Scientist: The binder covers a helical face of its target, a Maricaulis protein containing a hemerythrin HHE cation binding domain. The surface mixes charged side chains with hydrophobic patches.

The target sequence is MFQDVDAFDHDEQALFSALDTALQDGLASPTGRSAYHRAMAALDQLVEDREERLYSPLAADPLTRDYISRLDGQIHGVSGRIDILRTHIELGLMSASENHADLDASLLRLVRQLRARFRREAVLIPVYAGWLDRSANLTEAAL

The starting 65-residue minibinder is LEEKIREFLEALKKFLKAVREYREVSKMPDSGEVLRQKRKLWREIRKGPRILAILAFEIVKEARA

Predicted structure:
């Protein structure tokens, strides 16, 4: 899956399509809340998949390890803001309040932070492509 | 109610364990394995406060019902 660099963007597009539905329908509506929860489940899966297939192999390789460390530093604050916004939205959705205007504003902020995070992650695309090419050349040379 | 309190205490224990382990691993010289462990533990640490907040809210809501 992540051996194809173009698949990198398709997973993000599916996530943001669900988030756009949640923004369009609003968190006061059942379809908006359902889209939000689908998006958060997709986000958790995407993060786990990228950790296993992108971050882990690059962190294990001394030639690419420093890119991972630098990225971790750059996304630290964004990741914290994402966690805070998810908590706020989900606690608000559990309350008896029917007026969700503040939660919709928080959702918009969450979408902006997610886009910022994935834009920063995109610096790893050429690093990953180079790692794949190097790995493929070593395998071919050994045959 | 009691089951939710148990869930909260279990989540708290897991969170504190992850923090403790992260501090110990952070004392080690960086390597591919050490960095992998730190990344795994850091993800658990980041999730902890959200999970705890949700469980605490559910406990309060159930106690008031």
């Amino acid at each position: 899956m992540f051996q194809d660099v173009d698949a990198f963007d398709h997973d993000e597009q599916a996530l943001f399509s669900a988030l756009d539905t949640a923004l369009q329908d609003g968190l006061a509506s059942p379809t908006g809340r359902s889209a939000y929860h689908r998006a958060m489940a997709a986000l958790d899966q995407l993060v786990e998949d990228r950790e296993e297939r992108l971050y882990s192999p690059l962190a294990a390789d001394p030639l690419t390890r420093d890119y991972i460390s630098r990225l971790d530093g750059q996304i630290h604050g964004v990741s914290g803001r994402i966690d805070i916004l998810r908590t706020h939205i989900e606690l608000g959705l559990m309350s008896a309040s029917e007026n969700h205007a503040d939660l919709d504003a928080s959702l918009l902020r969450l979408v902006r932070q997610l886009r910022a995070r994935f834009r920063r992650e995109a610096v790893l695309i050429p690093v990953y492509a180079g790692w794949l090419d190097r790995s493929a050349n070593l395998t071919e040379a050994a045959l | 109610l009691e089951e939710k309190i148990r869930e909260f205490l279990e989540a708290l224990k897991k969170f504190l364990k992850a923090v403790r382990e992260y501090r110990e691993v952070s004392k080690m010289p960086d390597s591919g394995e050490v960095l992998r462990q730190k990344r795994k533990l850091w993800r658990e640490i980041r999730k902890g406060p959200r999970i705890l907040a949700i469980l605490a809210f559910e406990i309060v809501k159930e106690a008031r019902a």

How do they meet?

Colleague: Every structure and binding effect here is a computational prediction, with no experimental measurement behind it. The binder's second helix makes the contacts. Its Arg39, Arg43, Arg46 and Arg50 form salt bridges with the target's Glu51, Asp72, Asp83 and Glu90. Its Trp42 rests on target His76, and its Phe57, Glu58 and Lys61 gather around target Met94.

Scientist: What does R50T do?

Colleague: It ranks worse than the start. Binder Arg50 lies along the target's Arg86 and Thr87 and pairs with Glu90. With threonine, the binder cannot be placed reliably. Reaching Glu90 probably matters more than escaping the positive charge of Arg86.

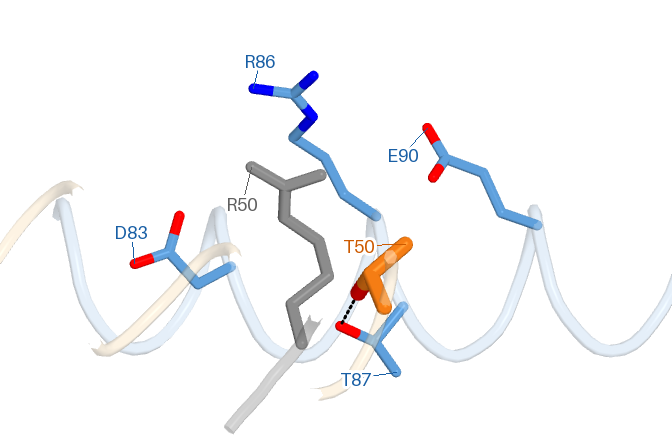
R50T is shown near target Asp83, Arg86, Thr87 and Glu90, with the old side chain gray, the new one orange and target residues blue. Each close-up shows one of several predicted models, with close polar atoms joined by dashes; only those that persist from model to model count as bonds in the text.

Scientist: And K17E with E58A?

Colleague: That variant ranks better and becomes the working design. Binder position 17, on the first helix, has no consistent target contact either way. Glu58 leans on target Met94, which alanine only grazes. Removing a charge beside a hydrophobic residue may help, but the mutations aren't tested separately.

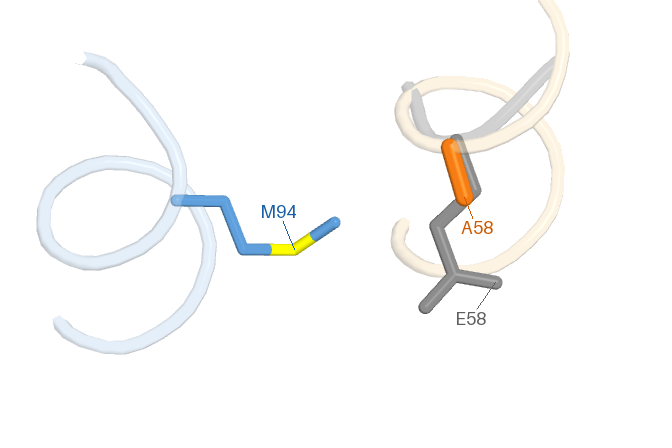
E58A is shown beside target Met94.

Scientist: What about R46Q and R50Q together?

Colleague: They score far below the working design, with no dependable binding arrangement. Binder Arg46 normally pairs with target Asp83 and hydrogen-bonds to the backbone of Ser79, while Arg50 pairs with Glu90. Glutamine can hydrogen-bond but has no charge, so losing the salt bridges is a likely cause.

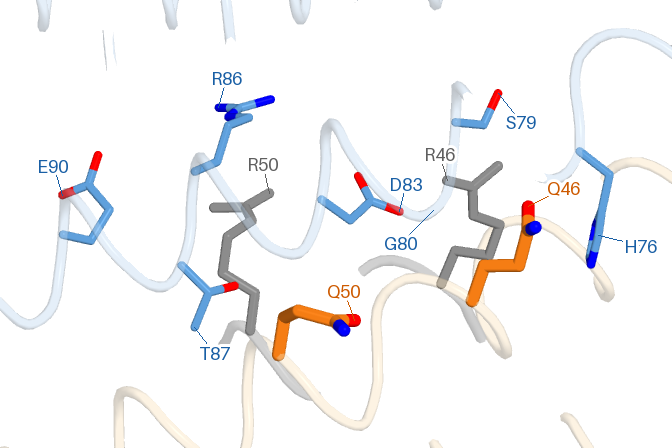
R46Q and R50Q are shown near target Ser79, Asp83, Arg86 and Glu90.

Scientist: How does F57Y fare?

Colleague: It ranks about the same and isn't kept. Either ring sits against the target's Leu91, Met94 and Ser95, so the hydroxyl seems to add little. Elsewhere, binder Ile54 gains contact with target Glu90, and binder Arg46 loses its backbone hydrogen bond.

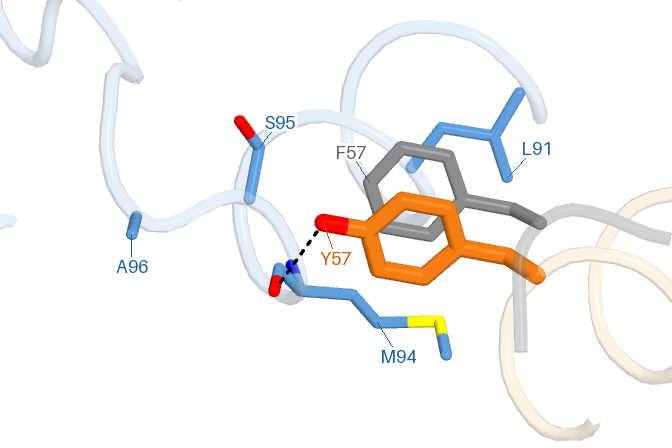
F57Y is shown with target Leu91, Met94, Ser95 and Ala96.

Scientist: Suppose F57Y comes with R36L and A53T.

Colleague: The combination is computed to be favorable, and all three carry forward. Binder Arg36 only skims target Ser56, whereas leucine settles against Ser56 and Ala59. Thr53 turns alanine's faint contact with target Thr87 and Leu91 into real packing. Tyr57 stays on Leu91 and Met94. Since F57Y alone is neutral, the closer fit at 36, 53 or both probably explains the gain.

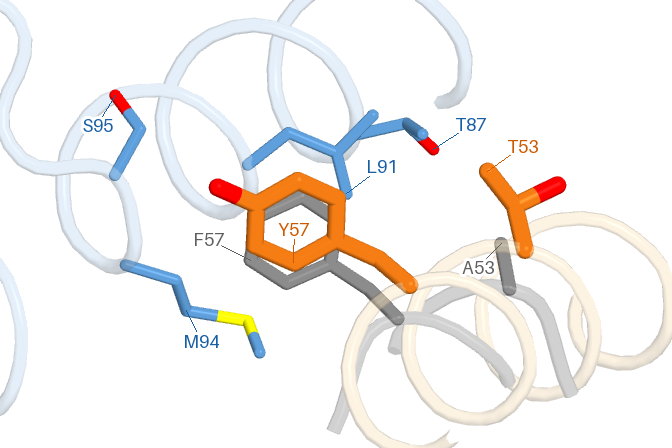
F57Y and A53T are shown against target Thr87, Leu91, Met94 and Ser95.

Scientist: What happens with Y57H and K61P?

Colleague: The variant ranks far worse. Binder His57 still touches target Leu91 and Met94, though with a smaller, more polar ring. Proline gives up the hydrogen bond from Lys61 to the Met94 backbone, and it tends to disrupt helices. Either mutation could be responsible.

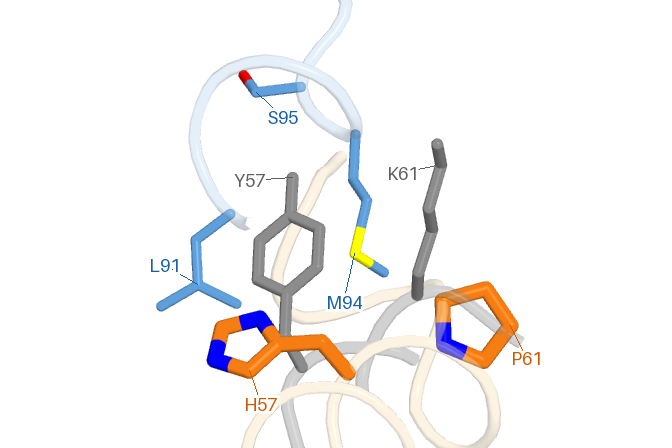
Y57H and K61P are shown near target Leu91, Met94 and Ser95.

Scientist: And L35V, L36E and R43Q?

Colleague: Together they are computed to be strongly unfavorable, and the binder's placement becomes uncertain. In the working design, Leu35 touches the target's Arg65 and Ile68, Leu36 touches Ser56 and Ala59, and Arg43 pairs with Glu51. Shortening one leucine, charging the other and removing a salt bridge could each do harm.

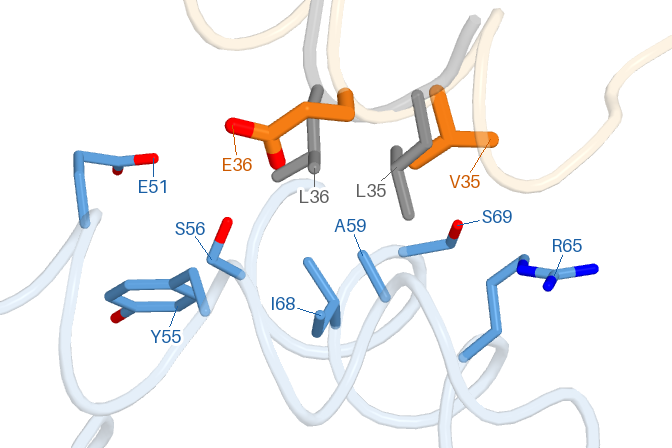
L35V and L36E are overlaid on the earlier design's pose, near target Ser56, Ala59, Arg65 and Ile68.

Scientist: What does I54L give?

Colleague: It scores above the working design and is adopted. Binder Ile54 contacts target Glu90 and Met94; leucine keeps both and also reaches Leu91. The two side chains are the same size, but leucine branches farther from the backbone, which appears to fit this patch better and generally suits a helix.

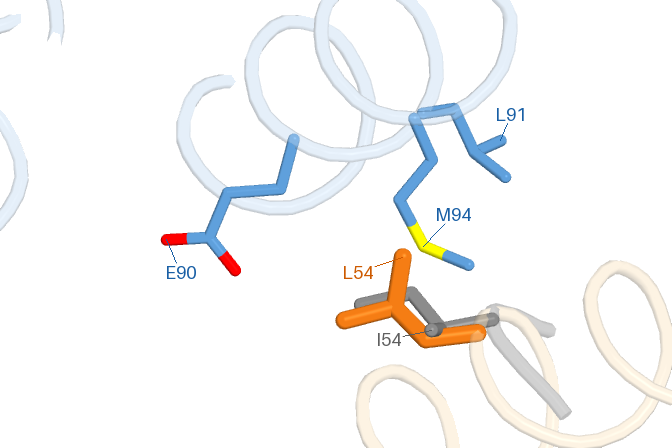
I54L is shown against target Glu90, Leu91 and Met94.

Scientist: How about L35I with K61Q?

Colleague: The ranking is essentially unchanged, so neither is kept. Binder Ile35 meets target Arg65 and Ile68, as leucine does. Gln61 loses the hydrogen bond to target Met94, while binder Asp30 gains one to target Ser69, and binder Arg39 shifts from Ile68 toward Asp72 and Arg117. The Lys61 bond therefore looks dispensable, at least here.

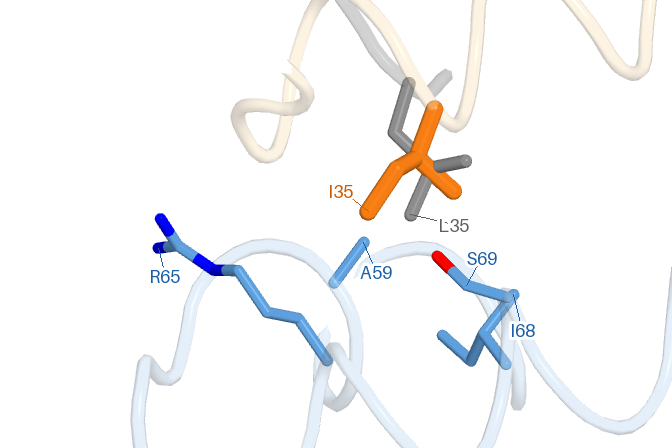
L35I is shown among target Ala59, Arg65, Ile68 and Ser69.

Scientist: And L54R with A58G?

Colleague: That pair ranks far worse, leaving no trustworthy model of the complex. Arginine puts a charge where binder Leu54 meets the target's hydrophobic Leu91 and Met94, albeit beside Glu90. Ala58 has little target contact to lose, but glycine may loosen the helix.

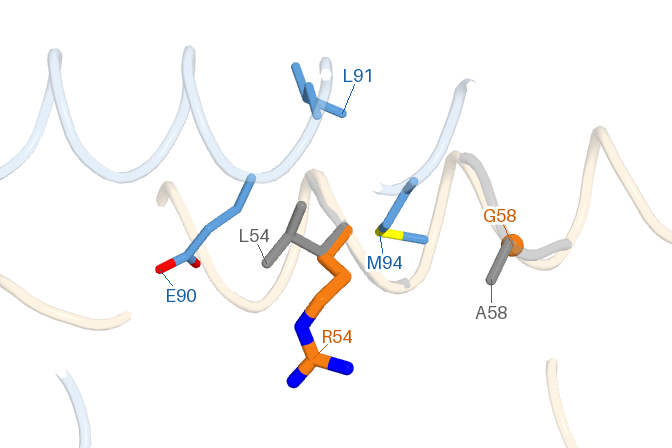
L54R and A58G are overlaid on the earlier design's pose beside target Glu90, Leu91 and Met94.

Scientist: What is the effect of L36A?

Colleague: It scores far below the working design. Binder Leu36 now nestles against target Tyr55, Ser56 and Ala59, and alanine holds none of them. Binder Leu35 and Arg39 also lose target Ile68, and Arg50 loses Thr87. This single mutation suggests that the leucine helps seat the whole helix.

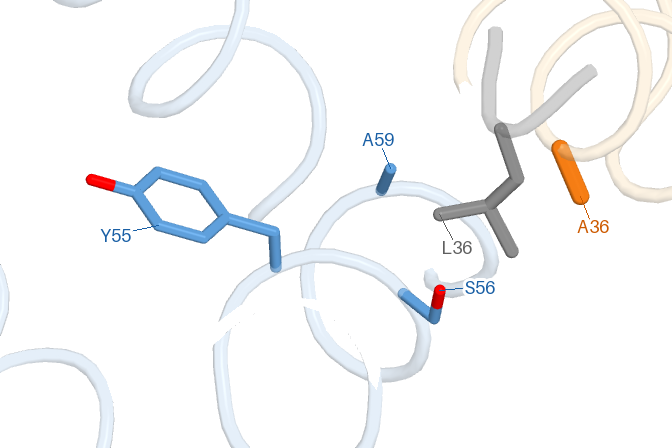
L36A is shown facing target Tyr55, Ser56 and Ala59.

Scientist: What about L35K and R46K?

Colleague: The pair is computed to be very unfavorable, with no reliable placement. Lys35 would bring positive charge to the binder's contact with target Arg65 and Ile68. Lys46 keeps its charge but lacks arginine's reach and broad hydrogen-bonding tip for target Asp83. Their effects can't be separated.

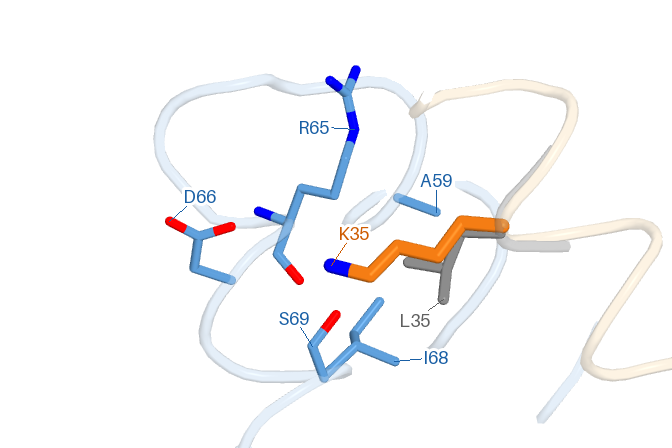
L35K is overlaid on the earlier design's pose near target Arg65, Asp66 and Ile68.

Scientist: And L35I, L36R and T53V?

Colleague: This variant ranks worse. Binder Ile35 trades target Ile68 for Ala59, and Val53 keeps threonine's contacts with Thr87 and Leu91. Arg36 just brushes target Ser56, abandoning Tyr55 and Ala59. That is the likeliest cause, given the alanine result, though it isn't isolated.

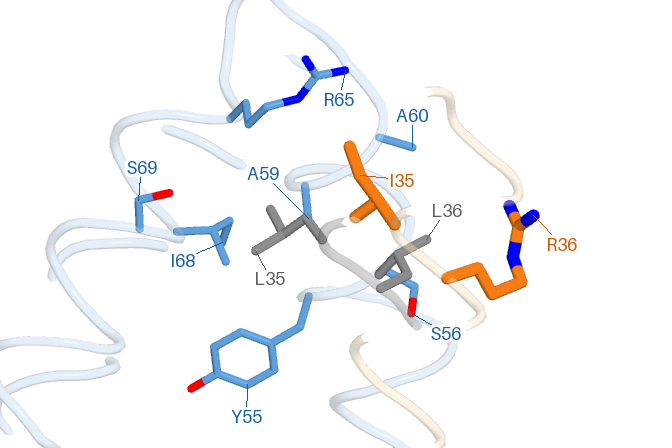
L35I and L36R are shown near target Tyr55, Ser56, Ala59, Arg65 and Ile68.

Scientist: What does L35I do by itself?

Colleague: It scores level with the working design, which stays as it is. Both side chains contact target Arg65 and Ile68. Binder Arg50 gains a salt bridge to target Asp83, Lys61 loses its hydrogen bond, and Arg39 again moves toward Asp72 and the like-charged Arg117. These shifts may offset one another.

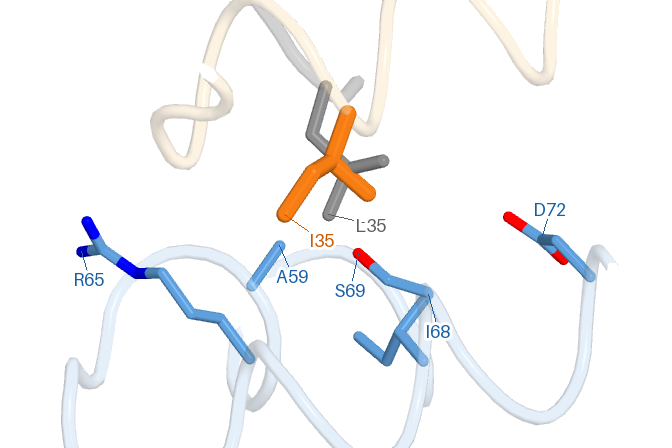
L35I is shown with target Arg65, Ile68, Ser69 and Asp72.

Scientist: How do T53I and K61E fare?

Colleague: They rank far worse. Binder Ile53 retains target Thr87 and Leu91, while Glu61 loses the bond to the Met94 backbone. The variant with Gln61 loses that bond without penalty, so the contacts don't explain the drop. Extra bulk at 53 or negative charge at 61 might.

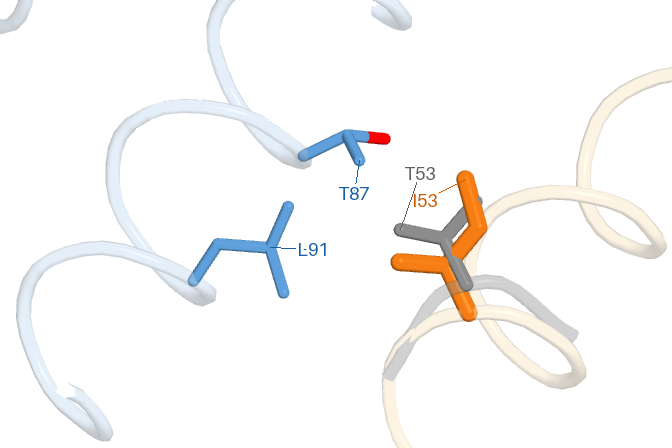
T53I is shown against target Thr87 and Leu91.

Scientist: And R43N?

Colleague: It is computed to be strongly unfavorable. Binder Arg43 lies against target Glu51 and forms a salt bridge with it. Asparagine manages only a hydrogen bond, and binder Leu35 slips off target Ile68. A short, neutral partner seems insufficient for this glutamate.

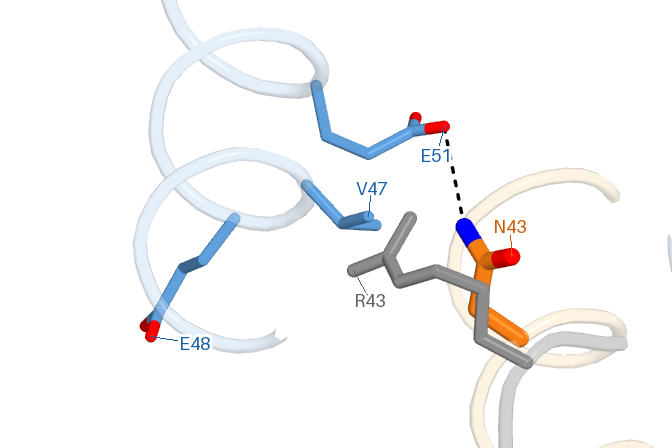
R43N is shown near target Val47, Glu48 and Glu51.

Scientist: What about W42Y with R50K?

Colleague: The variant scores far below the working design, and its position on the target is unresolved. Binder Trp42 by now hardly meets target His76, whereas Arg50 contacts Arg86, Thr87 and Glu90. Lysine may be a poor substitute despite its charge, but the tyrosine could also contribute.

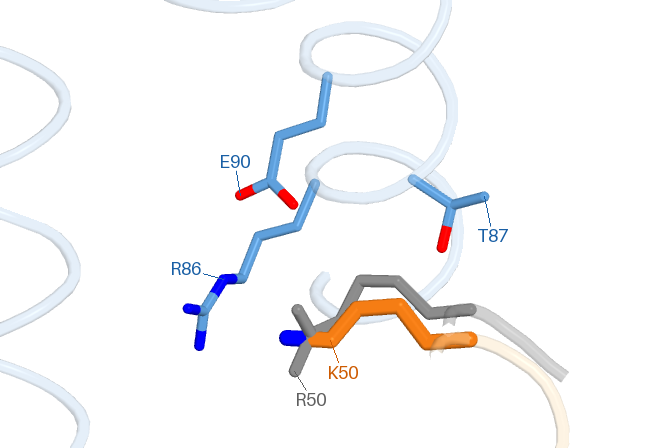
R50K is shown near target Arg86, Thr87 and Glu90.

Scientist: And L35I with W42R?

Colleague: That ranks better, and both join the working design. Binder Ile35 keeps target Arg65 and Ile68. Arg42 replaces tryptophan's marginal touch on target His76 with packing and a salt bridge at Asp72. L35I alone is neutral and produces the same shifts at binder Arg39 and Arg50, so the new charge pair probably supplies the gain.

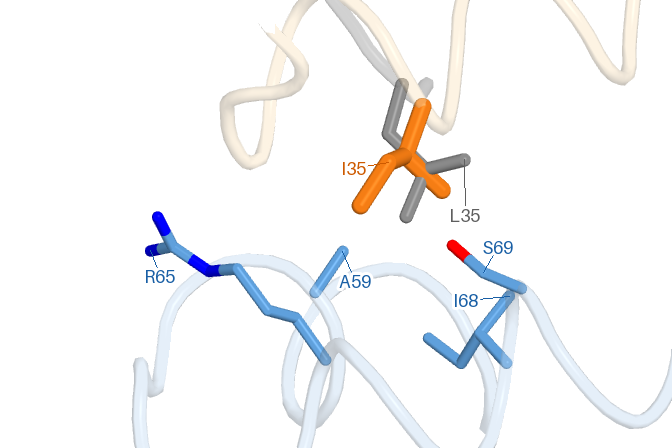
L35I is shown beside target Ala59, Arg65, Ile68 and Ser69.

Scientist: What do L1M and G32P do?

Colleague: They rank far worse. Binder residue 1 stays clear of the target either way. Gly32 grazes target Ala59 and Arg65, while proline grazes Ala60. Binder Ile35 loses Ile68 for Ala59, and Leu36 leaves Tyr55 and Ala59 for Ala60. Proline plausibly displaces this end of the helix, though it isn't tested alone.

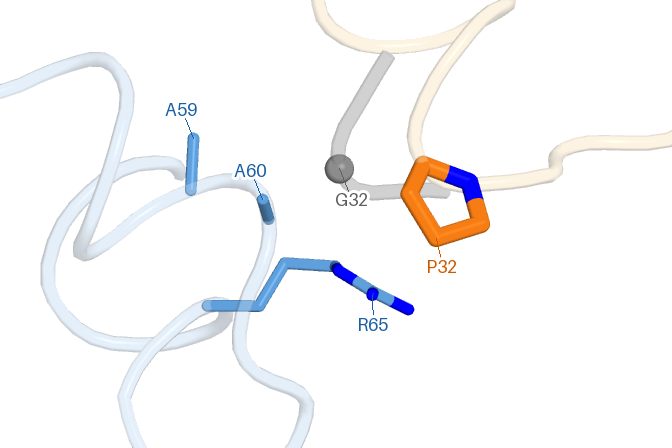
G32P is shown near target Ala59, Ala60 and Arg65.

Scientist: Which design comes out best overall?

Colleague: The one carrying K17E, L35I, R36L, W42R, A53T, I54L, F57Y and E58A. It ranks far better than the start, and its interface is predicted with confidence.

Its sequence is LEEKIREFLEALKKFLEAVREYREVSKMPDSGEVILQKRKLRREIRKGPRILTLLAYAIVKEARA

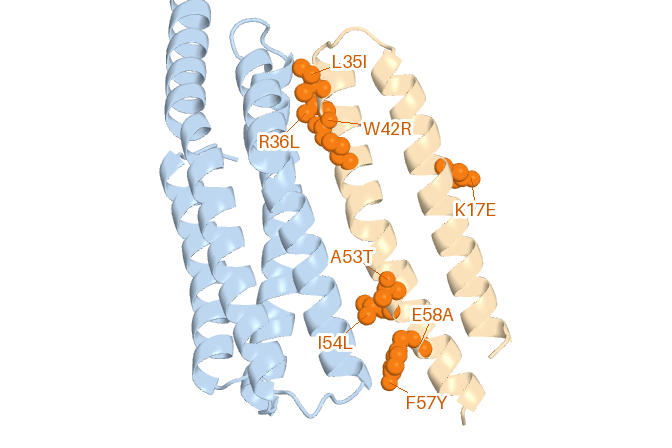
The final complex shows the target in pale blue, the binder in pale orange and the side chains that differ from the start as orange spheres.

Scientist: So what does this target want from a binder?

Colleague: The predictions favor a helix with arginines in the middle of its binding face and hydrophobic packing at both ends. Binder Arg39 pairs with target Glu51 and Asp72, Arg42 with Asp72, Arg43 with Glu51, Arg46 with Asp83, and Arg50 with Asp83 and Glu90.

At one end, they favor leucine at binder position 36 against target Tyr55, Ser56 and Ala59, with leucine or isoleucine at 35 against Arg65 and Ile68. At the other, they favor leucine at 54 and phenylalanine or tyrosine at 57 against target Leu91 and Met94, with Thr53 resting on Thr87.

They argue against shrinking Leu36 or putting short, neutral residues in place of Arg43 or Arg50. Less certainly, because the mutations come in combinations, they disfavor lysine in place of Arg46 or Arg50, charges at 35, 36 or 54, and proline or added glycine in the binding helix.